# Designing a minibinder for a bacterial DUF2493 protein

The target is a bacterial DUF2493 domain-containing protein.

Target sequence: MILNFDSREYLKGNIKPYKVGIFGSRTLKDERIKMIILEKIKELNATMIITCQEPQGVSEVAQRVCKDYGYPLQLHFLNMQYLRGAFEQRSKEIISEADYFIIIHDGESKGTANEKKLVEKSGKPFHYEIVEPTKYDRSVGFNIQDDWDFKFDTPDWGMD

Starting binder: MKEISEEELAEIIREYFPEVLEKADEYEIGGNVPDPDDDNVLLAAILFKKDGKKYQIVVSYDVEKDEIIYATLSINGEADIDSGLKLFR

Backbone model:
Amino acid sequence: MILNFDSREYLKGNIKPYKVGIFGSRTLKDERIKMIILEKIKELNATMIITCQEPQGVSEVAQRVCKDYGYPLQLHFLNMQYLRGAFEQRSKEIISEADYFIIIHDGESKGTANEKKLVEKSGKPFHYEIVEPTKYDRSVGFNIQDDWDFKFDTPDWGMD
Amino acid sequence: MKEISEEELAEIIREYFPEVLEKADEYEIGGNVPDPDDDNVLLAAILFKKDGKKYQIVVSYDVEKDEIIYATLSINGEADIDSGLKLFR
């Protein structure tokens, strides 16, 4: 069988948007994680970062990297209409939209392990790295009454 | 893990989000979905409408601490980078 190399595939690596999805464990949130993400997205010439709307862990670090270094960011939320399927649904959305994945795993997280399996099934390229956690604090300093700045002028929900 | 009914969790959530419930044109609170990576955490959502727009607040409730430890806002089916981050910093 003869492989046919299309000139458009050559151009994909040089000109096209390159969206990088980032998954990882909540226990991983220090400078090591920042450096892994930053070095990798620079190496890949990422044009957009896609990750989960989460307040801590790898996804939170990725959000801060995007904010601090000026990368376009797309966040995917849990759609609770899917109930127990909400986590997998969010992962599948990111996997369908991204071209490459960075997966940083503490070796224990079930959510990150499932995301790795889904990425593997997609056949898309990825970087997988295990990093030892330091500490995990379920409390993220959340104070609804002190931090509440809610605005109603945002786009339409697609919950129905 | 201690089981909290969907109704019990909804009552707890009402206490934490009085301004949302006061301002919303209509709302619904539901769910008690286990967190896959934290055996002490249940997730629920506030679904509400205001001025023709739909909102979702996803709430993470720690059964052992008896407190909401994390919540996120999604607006019109998208995560709100600016407003959501302000809510949960």
């Amino acid at each position: 069988m003869i492989l046919n190399f299309d000139s458009r595939e050559y151009l994909k690596g040089n000109i096209k948007p390159y969206k990088v999805g980032i998954f990882g464990s909540r226990t991983l949130k220090d400078e090591r994680i920042k450096m892994i993400i930053l070095e990798k997205i620079k190496e890949l010439n990422a044009t957009m970062i896609i990750t989960c709307q989460e307040p801590q862990g790898v996804s939170e670090v990725a959000q801060r990297v995007c904010k601090d270094y000026g990368y376009p960011l797309q966040l995917h939320f849990l759609n609770m209409q899917y109930l127990r399927g909400a986590f997998e649904q969010r992962s599948k959305e990111i996997i369908s939209e991204a071209d490459y994945f960075i997966i940083i795993h503490d070796g224990e997280s079930k959510g990150t392990a499932n995301e790795k399996k889904l990425v593997e099934k997609s056949g898309k390229p990825f970087h997988y790295e295990i990093v030892e956690p330091t500490k995990y604090d379920r409390s993220v300093g959340f104070n609804i009454q002190d931090d509440w700045d809610f605005k109603f002028d945002t786009p339409d929900w697609g919950m129905d | 893990m201690k089981e909290i009914s969907e109704e019990e969790l909804a009552e707890i959530i009402r206490e934490y989000f009085p301004e949302v419930l006061e301002k919303a044109d209509e709302y619904e609170i539901g769910g008690n979905v286990p967190d896959p990576d934290d055996d002490n955490v249940l997730l629920a959502a506030i679904l509400f409408k205001k001025d023709g727009k739909k909102y979702q607040i996803v709430v993470s409730y720690d059964v052992e601490k008896d407190e909401i430890i994390y919540a996120t806002l999604s607006i019109n089916g998208e995560a709100d980078i600016d407003s959501g981050l302000k809510l949960f910093r």

All structures and binding effects here are computed, not measured.

## Trial 1

The starting binder is the first reference, and its helix residue L87 rests on target F150. What does L87F do?

Prediction: Binding is about the same, and the change is not kept. F87 meets target W148 and W157 instead, perhaps an even trade of aromatic partners.

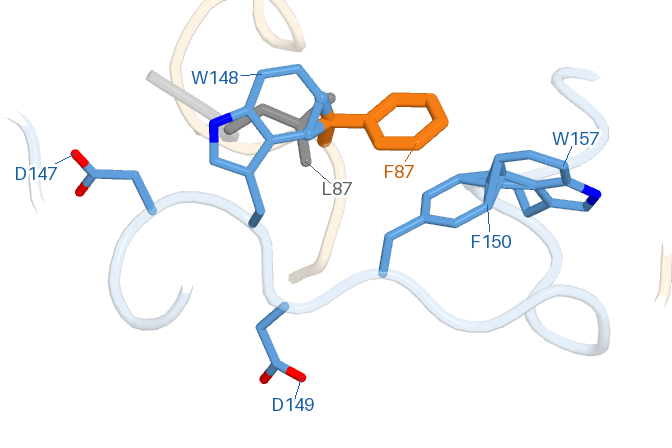
L87F near target W148, F150 and W157, with the old side chain gray, the new one orange and target residues blue. Throughout, dashed lines are the polar contacts of just the one model drawn; a bond that most other predictions lack is treated as absent in the text.

## Trial 2

Binder Y70, on a strand, lies against target P55. How does the smaller side chain of Y70V fare?

Prediction: The effect is negative. Valine still reaches P55, but the binder shifts, losing its F17 contact with target W148 and its L73 backbone hydrogen bond to target Q53. The ring may help set the binder's position.

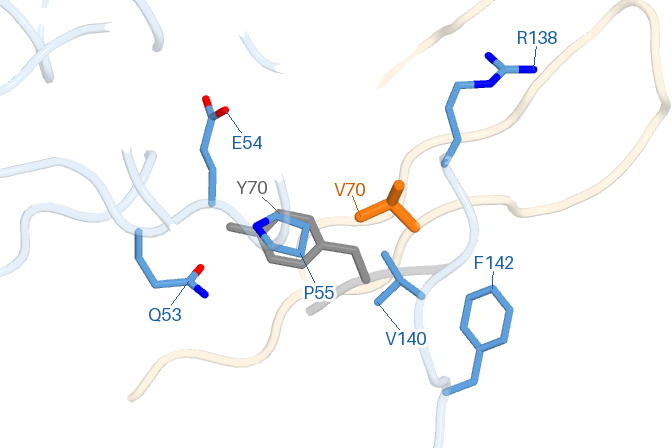
Y70V near target Q53, P55 and F142.

## Trial 3

Binder loop residue D35 forms a salt bridge with target R26. Strand residue Q56 hydrogen-bonds to the target backbone at L78 and M80 and leans on M80. What follows from D35M with Q56I?

Prediction: Binding is far weaker, with no reliable bound arrangement. Neither nonpolar side chain can make those polar bonds, a likely cause, though the two changes cannot be judged separately.

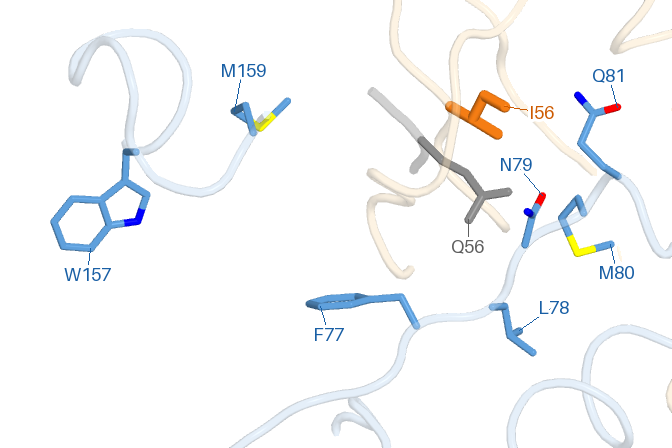
Q56I near target F77, L78 and M80.

## Trial 4

Binder strand residue V58 contacts target L78 and M80, while loop residue E78 grazes target F77. What if both turn aromatic, as V58F and E78Y?

Prediction: The effect is strongly negative, and the binder cannot be placed with confidence. Phenylalanine may crowd the M80 patch, but E78Y could also contribute.

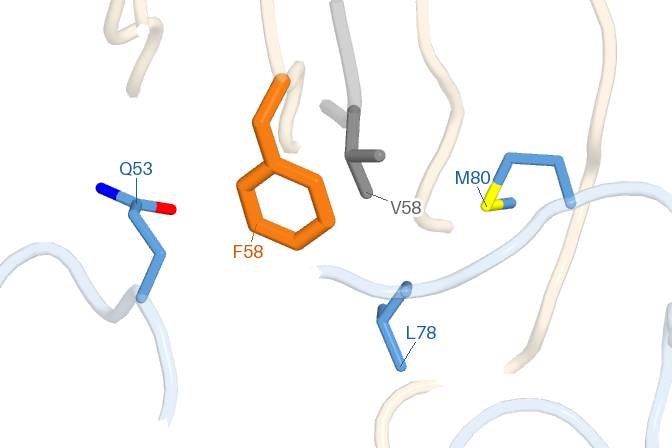
V58F near target Q53, L78 and M80.

## Trial 5

Binder A45 sits on a strand against target M80. What does the larger side chain of A45I bring?

Prediction: Binding is much weaker, and no dependable complex emerges. Alanine probably leaves room for M80 that a branched side chain takes away.

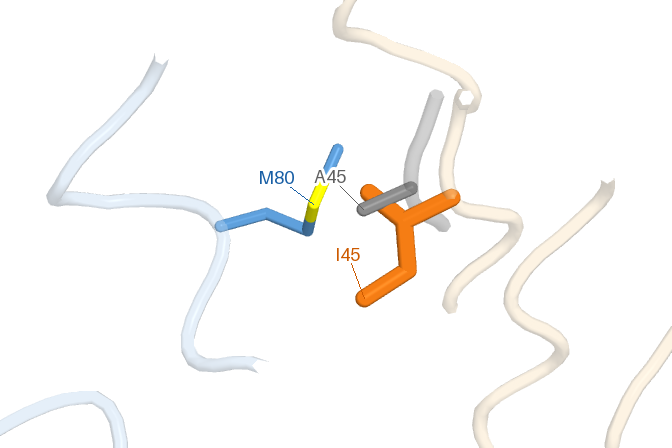
A45I near target M80.

## Trial 6

Binder Q56 bonds to the target backbone at L78 and M80. How does Q56Y, exchanging an amide for a hydroxyl-bearing ring, compare?

Prediction: Binding weakens. Tyrosine meets target F77 and keeps the L78 bond, but loses M80. The binder moves, and its D38 salt bridge to target R138 breaks. Glutamine's amide, with separate donor and acceptor groups, seems better matched to this backbone.

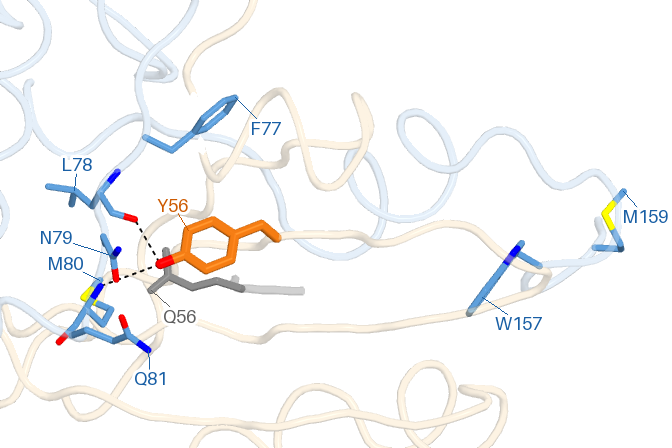
Q56Y near target F77, L78 and M80.

## Trial 7

Binder strand residue K54 has no lasting target contact. Does reversing its charge with K54E matter?

Prediction: The effect is negative. E54 also finds no partner, yet the binder shifts and its F17 leaves target W148. Direct contacts do not explain this.

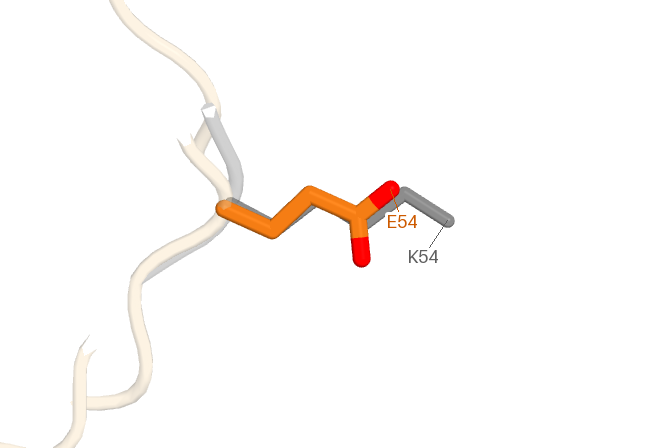
K54E, with the old binder overlaid on the new pose and no target residue close enough to draw.

## Trial 8

On the binder's helices, E19 brushes target W148 and K86 brushes target D147. What comes of E19A with K86E?

Prediction: Binding hardly changes, so the starting design remains the reference. A19 reaches target W157, while E86 has no stable partner. Binder F17 and D38 lose target W148 and R138, so gains and losses may cancel.

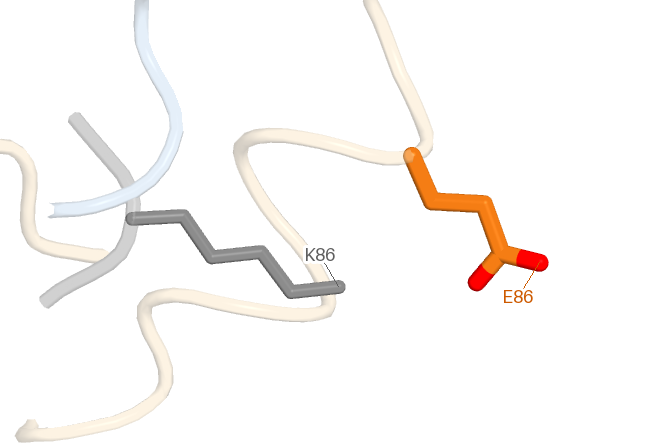
K86E, with the old binder overlaid on the new pose and no target residue within drawing range.

## Trial 9

Binder E78 skims target F77, and binder L87 rests on target F150. What happens when E78K accompanies L87F?

Prediction: Binding is stronger, and both changes enter the new reference. The binder shifts, F87 meets target W148 and W157, and K78 still only skims F77. Since L87F alone is neutral, E78K appears to matter, by itself or through the pairing. The contacts do not show why.

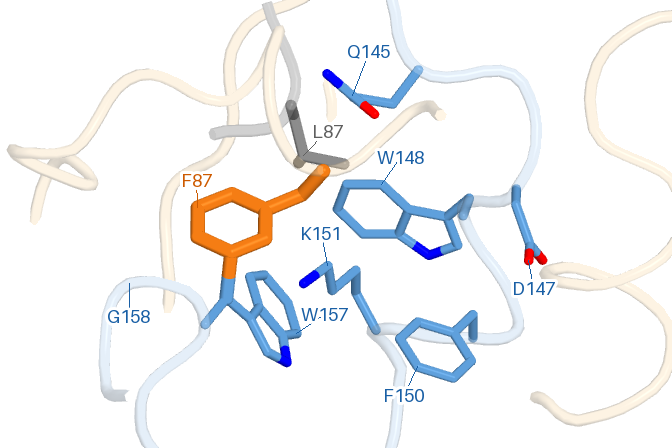
L87F near target W148, F150, K151 and W157.

## Trial 10

Binder helix residue V20 nestles against target W148 and F152. What does one more carbon, through V20I, do?

Prediction: The effect is neutral, and valine stays. Isoleucine keeps the same partners, suggesting that either side chain suits these rings.

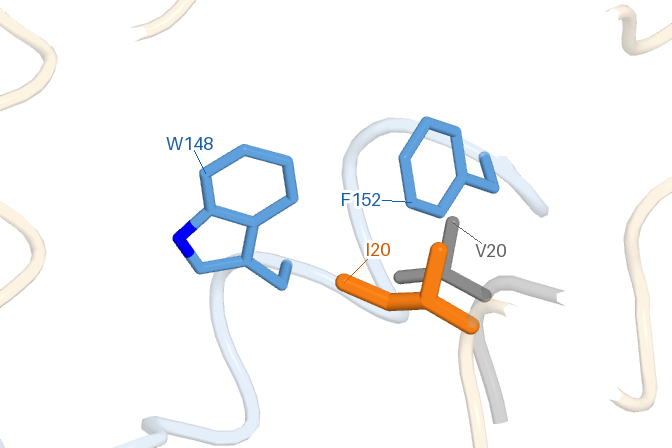
V20I near target W148 and F152.

## Trial 11

Binder strand residue A44 lightly contacts target M80, and loop residue A79 lies on target Q53 and L75. How do the polar changes A44E and A79S fare?

Prediction: Binding is similar, and neither is kept. E44 remains marginal, while S79 hydrogen-bonds to target E93. That gain may offset the loss of backbone bonds from binder L73 and D80 to target Q53.

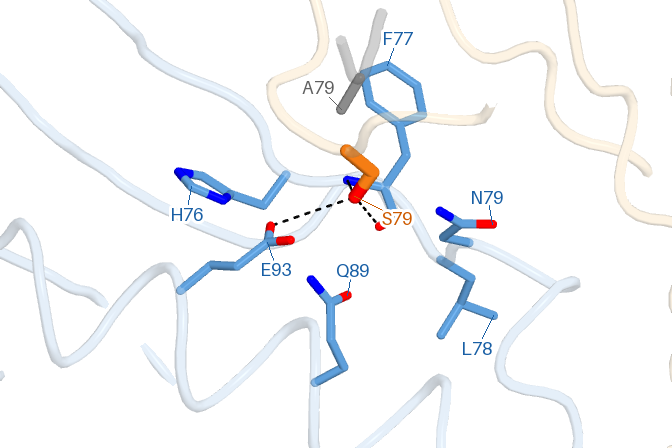
A79S near target F77 and E93, with the old binder overlaid on the new pose.

## Trial 12

Binder loop residue V33 contacts target M80, L83 and R84, and helix residue L85 contacts target P55. What results from V33S with L85V?

Prediction: The effect is strongly negative. S33 hydrogen-bonds to the target backbone at L83 and R84, while V85 leaves P55 and just grazes target K151. Lost hydrophobic packing may outweigh the new bonds, though either change could be responsible.

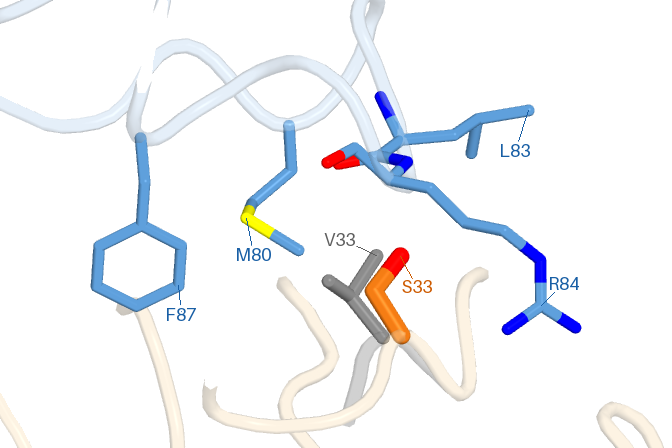
V33S near target M80, L83 and R84.

## Trial 13

Binder Q56 bonds to the target backbone at L78 and M80, and binder A79 touches target Q53 and L75. What about Q56F with A79T?

Prediction: Binding is far weaker, with no trustworthy placement. Phenylalanine cannot make glutamine's hydrogen bonds, a likely cause that also fits trials 3 and 6, although A79T is not tested alone.

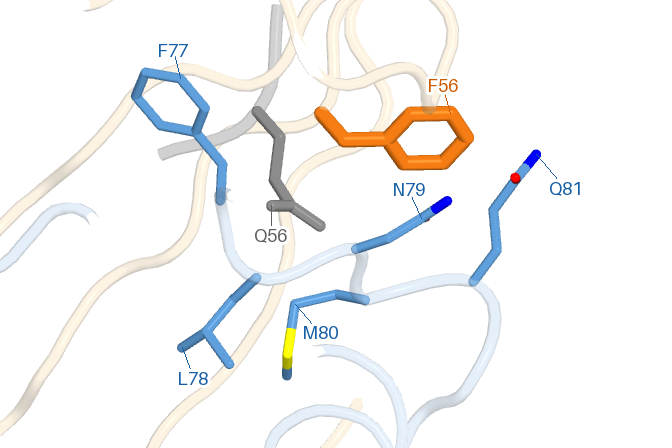
Q56F near target F77, L78 and M80.

## Trial 14

Binder A79 lies against target Q53 and L75. What does A79V do on its own?

Prediction: Binding stays level, and alanine is retained. Valine moves onto target F77. Binder Y70 gains a hydrogen bond to target Q53 as binder L73 and D80 lose theirs, possibly a balanced exchange.

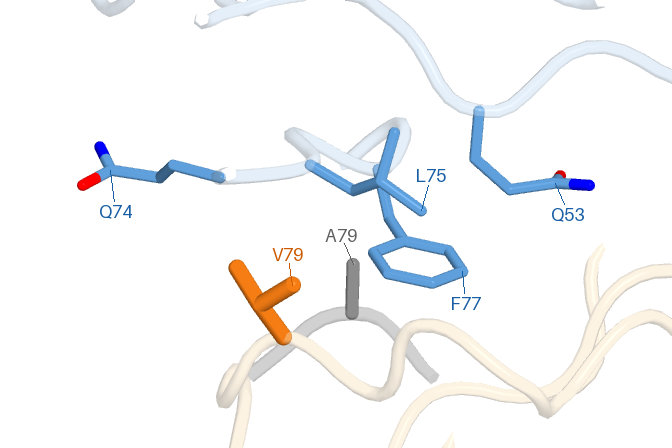
A79V near target Q53, L75 and F77.

## Trial 15

Binder loop residue P36 rests on target F87, while strand residue F48 has no consistent contact in the reference. How does P36F with F48I compare?

Prediction: The effect is negative. F36 touches target R26, F87 and G111, and I48 reaches target W148. However, the binder shifts and its L73, A79 and D80 lose their hold on target Q53. Losing proline's rigidity may also cost something, but neither change is isolated.

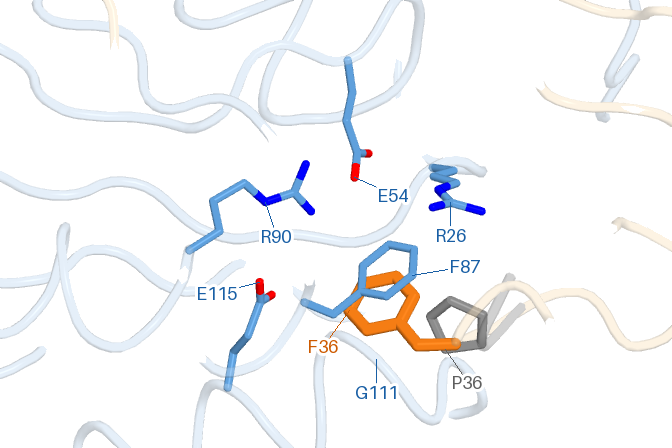
P36F near target R26, F87 and G111.

## Trial 16

Binder V33 sits among target M80, L83 and R84, and strand residue K50 lacks a regular partner. What do V33Y and K50A produce?

Prediction: Binding is much weaker. Y33 keeps the same neighbours and A50 gains none, but the binder is displaced. Together with trial 12, this hints that the site suits a compact hydrophobic residue, though both trials include a second change.

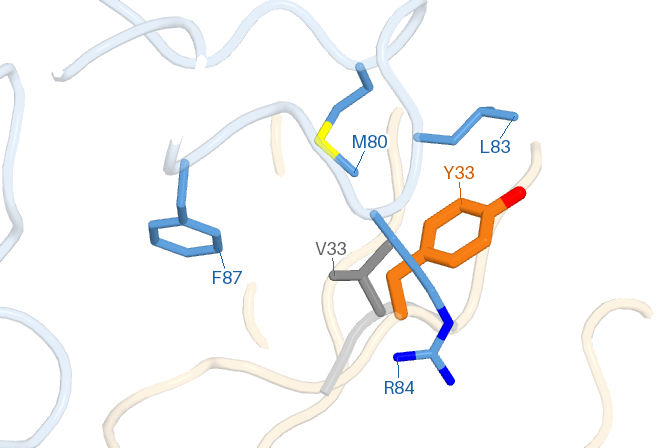
V33Y near target M80, L83 and R84.

## Trial 17

Binder G30, on the first strand, makes no persistent target contact. What happens when G30I gives it a side chain?

Prediction: The effect is positive, and this design becomes the reference. I30 settles against target M80 and Q81, and binder F88 gains target P55 as the pose adjusts. Isoleucine probably fills unused space beside the methionine.

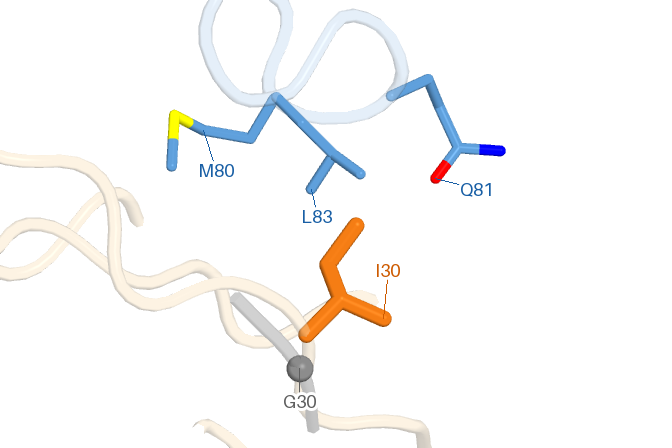
G30I near target M80, Q81 and L83.

## The best design and what the target favors

The best design carries G30I, E78K and L87F. Its predicted binding is far stronger than the starting binder's, and its interface is modelled with confidence.

Final binder: MKEISEEELAEIIREYFPEVLEKADEYEIIGNVPDPDDDNVLLAAILFKKDGKKYQIVVSYDVEKDEIIYATLSINGKADIDSGLKFFR

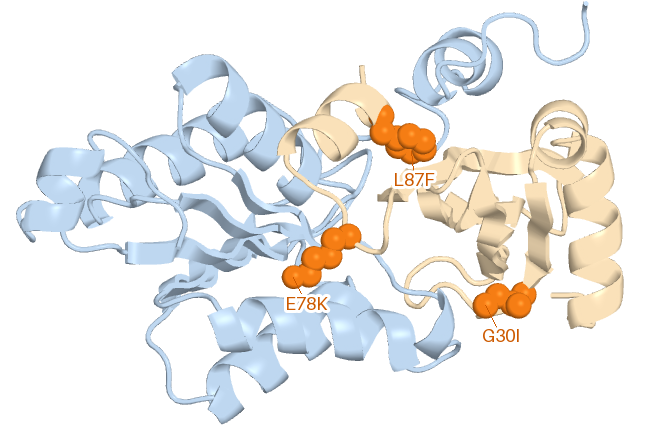
The final complex, with the target pale blue, the binder pale orange and the side chains changed from the start as orange spheres.

The predictions favor surrounding target M80 with carefully sized hydrophobic binder residues: isoleucine at 30, alanine at 45 and, on less direct evidence, valine at 33 and 58. Beside them, they favor glutamine at 56 to bond with the target backbone.

Elsewhere, the modelled interface rests on binder Y70 against target P55, and on nonpolar binder residues 17, 20, 57 and 87 around target W148. Acidic binder residues add salt bridges, D35 to target R26 and both D38 and D62 to target R138. Lysine at binder position 78 is favored alongside F87, while positions 20 and 79 tolerate some modest changes.

The predictions argue against enlarging binder A45, replacing Q56, shrinking Y70 to valine or reversing the charge of K54. Added bulk appears most useful where it fills empty space and leaves existing bonds intact.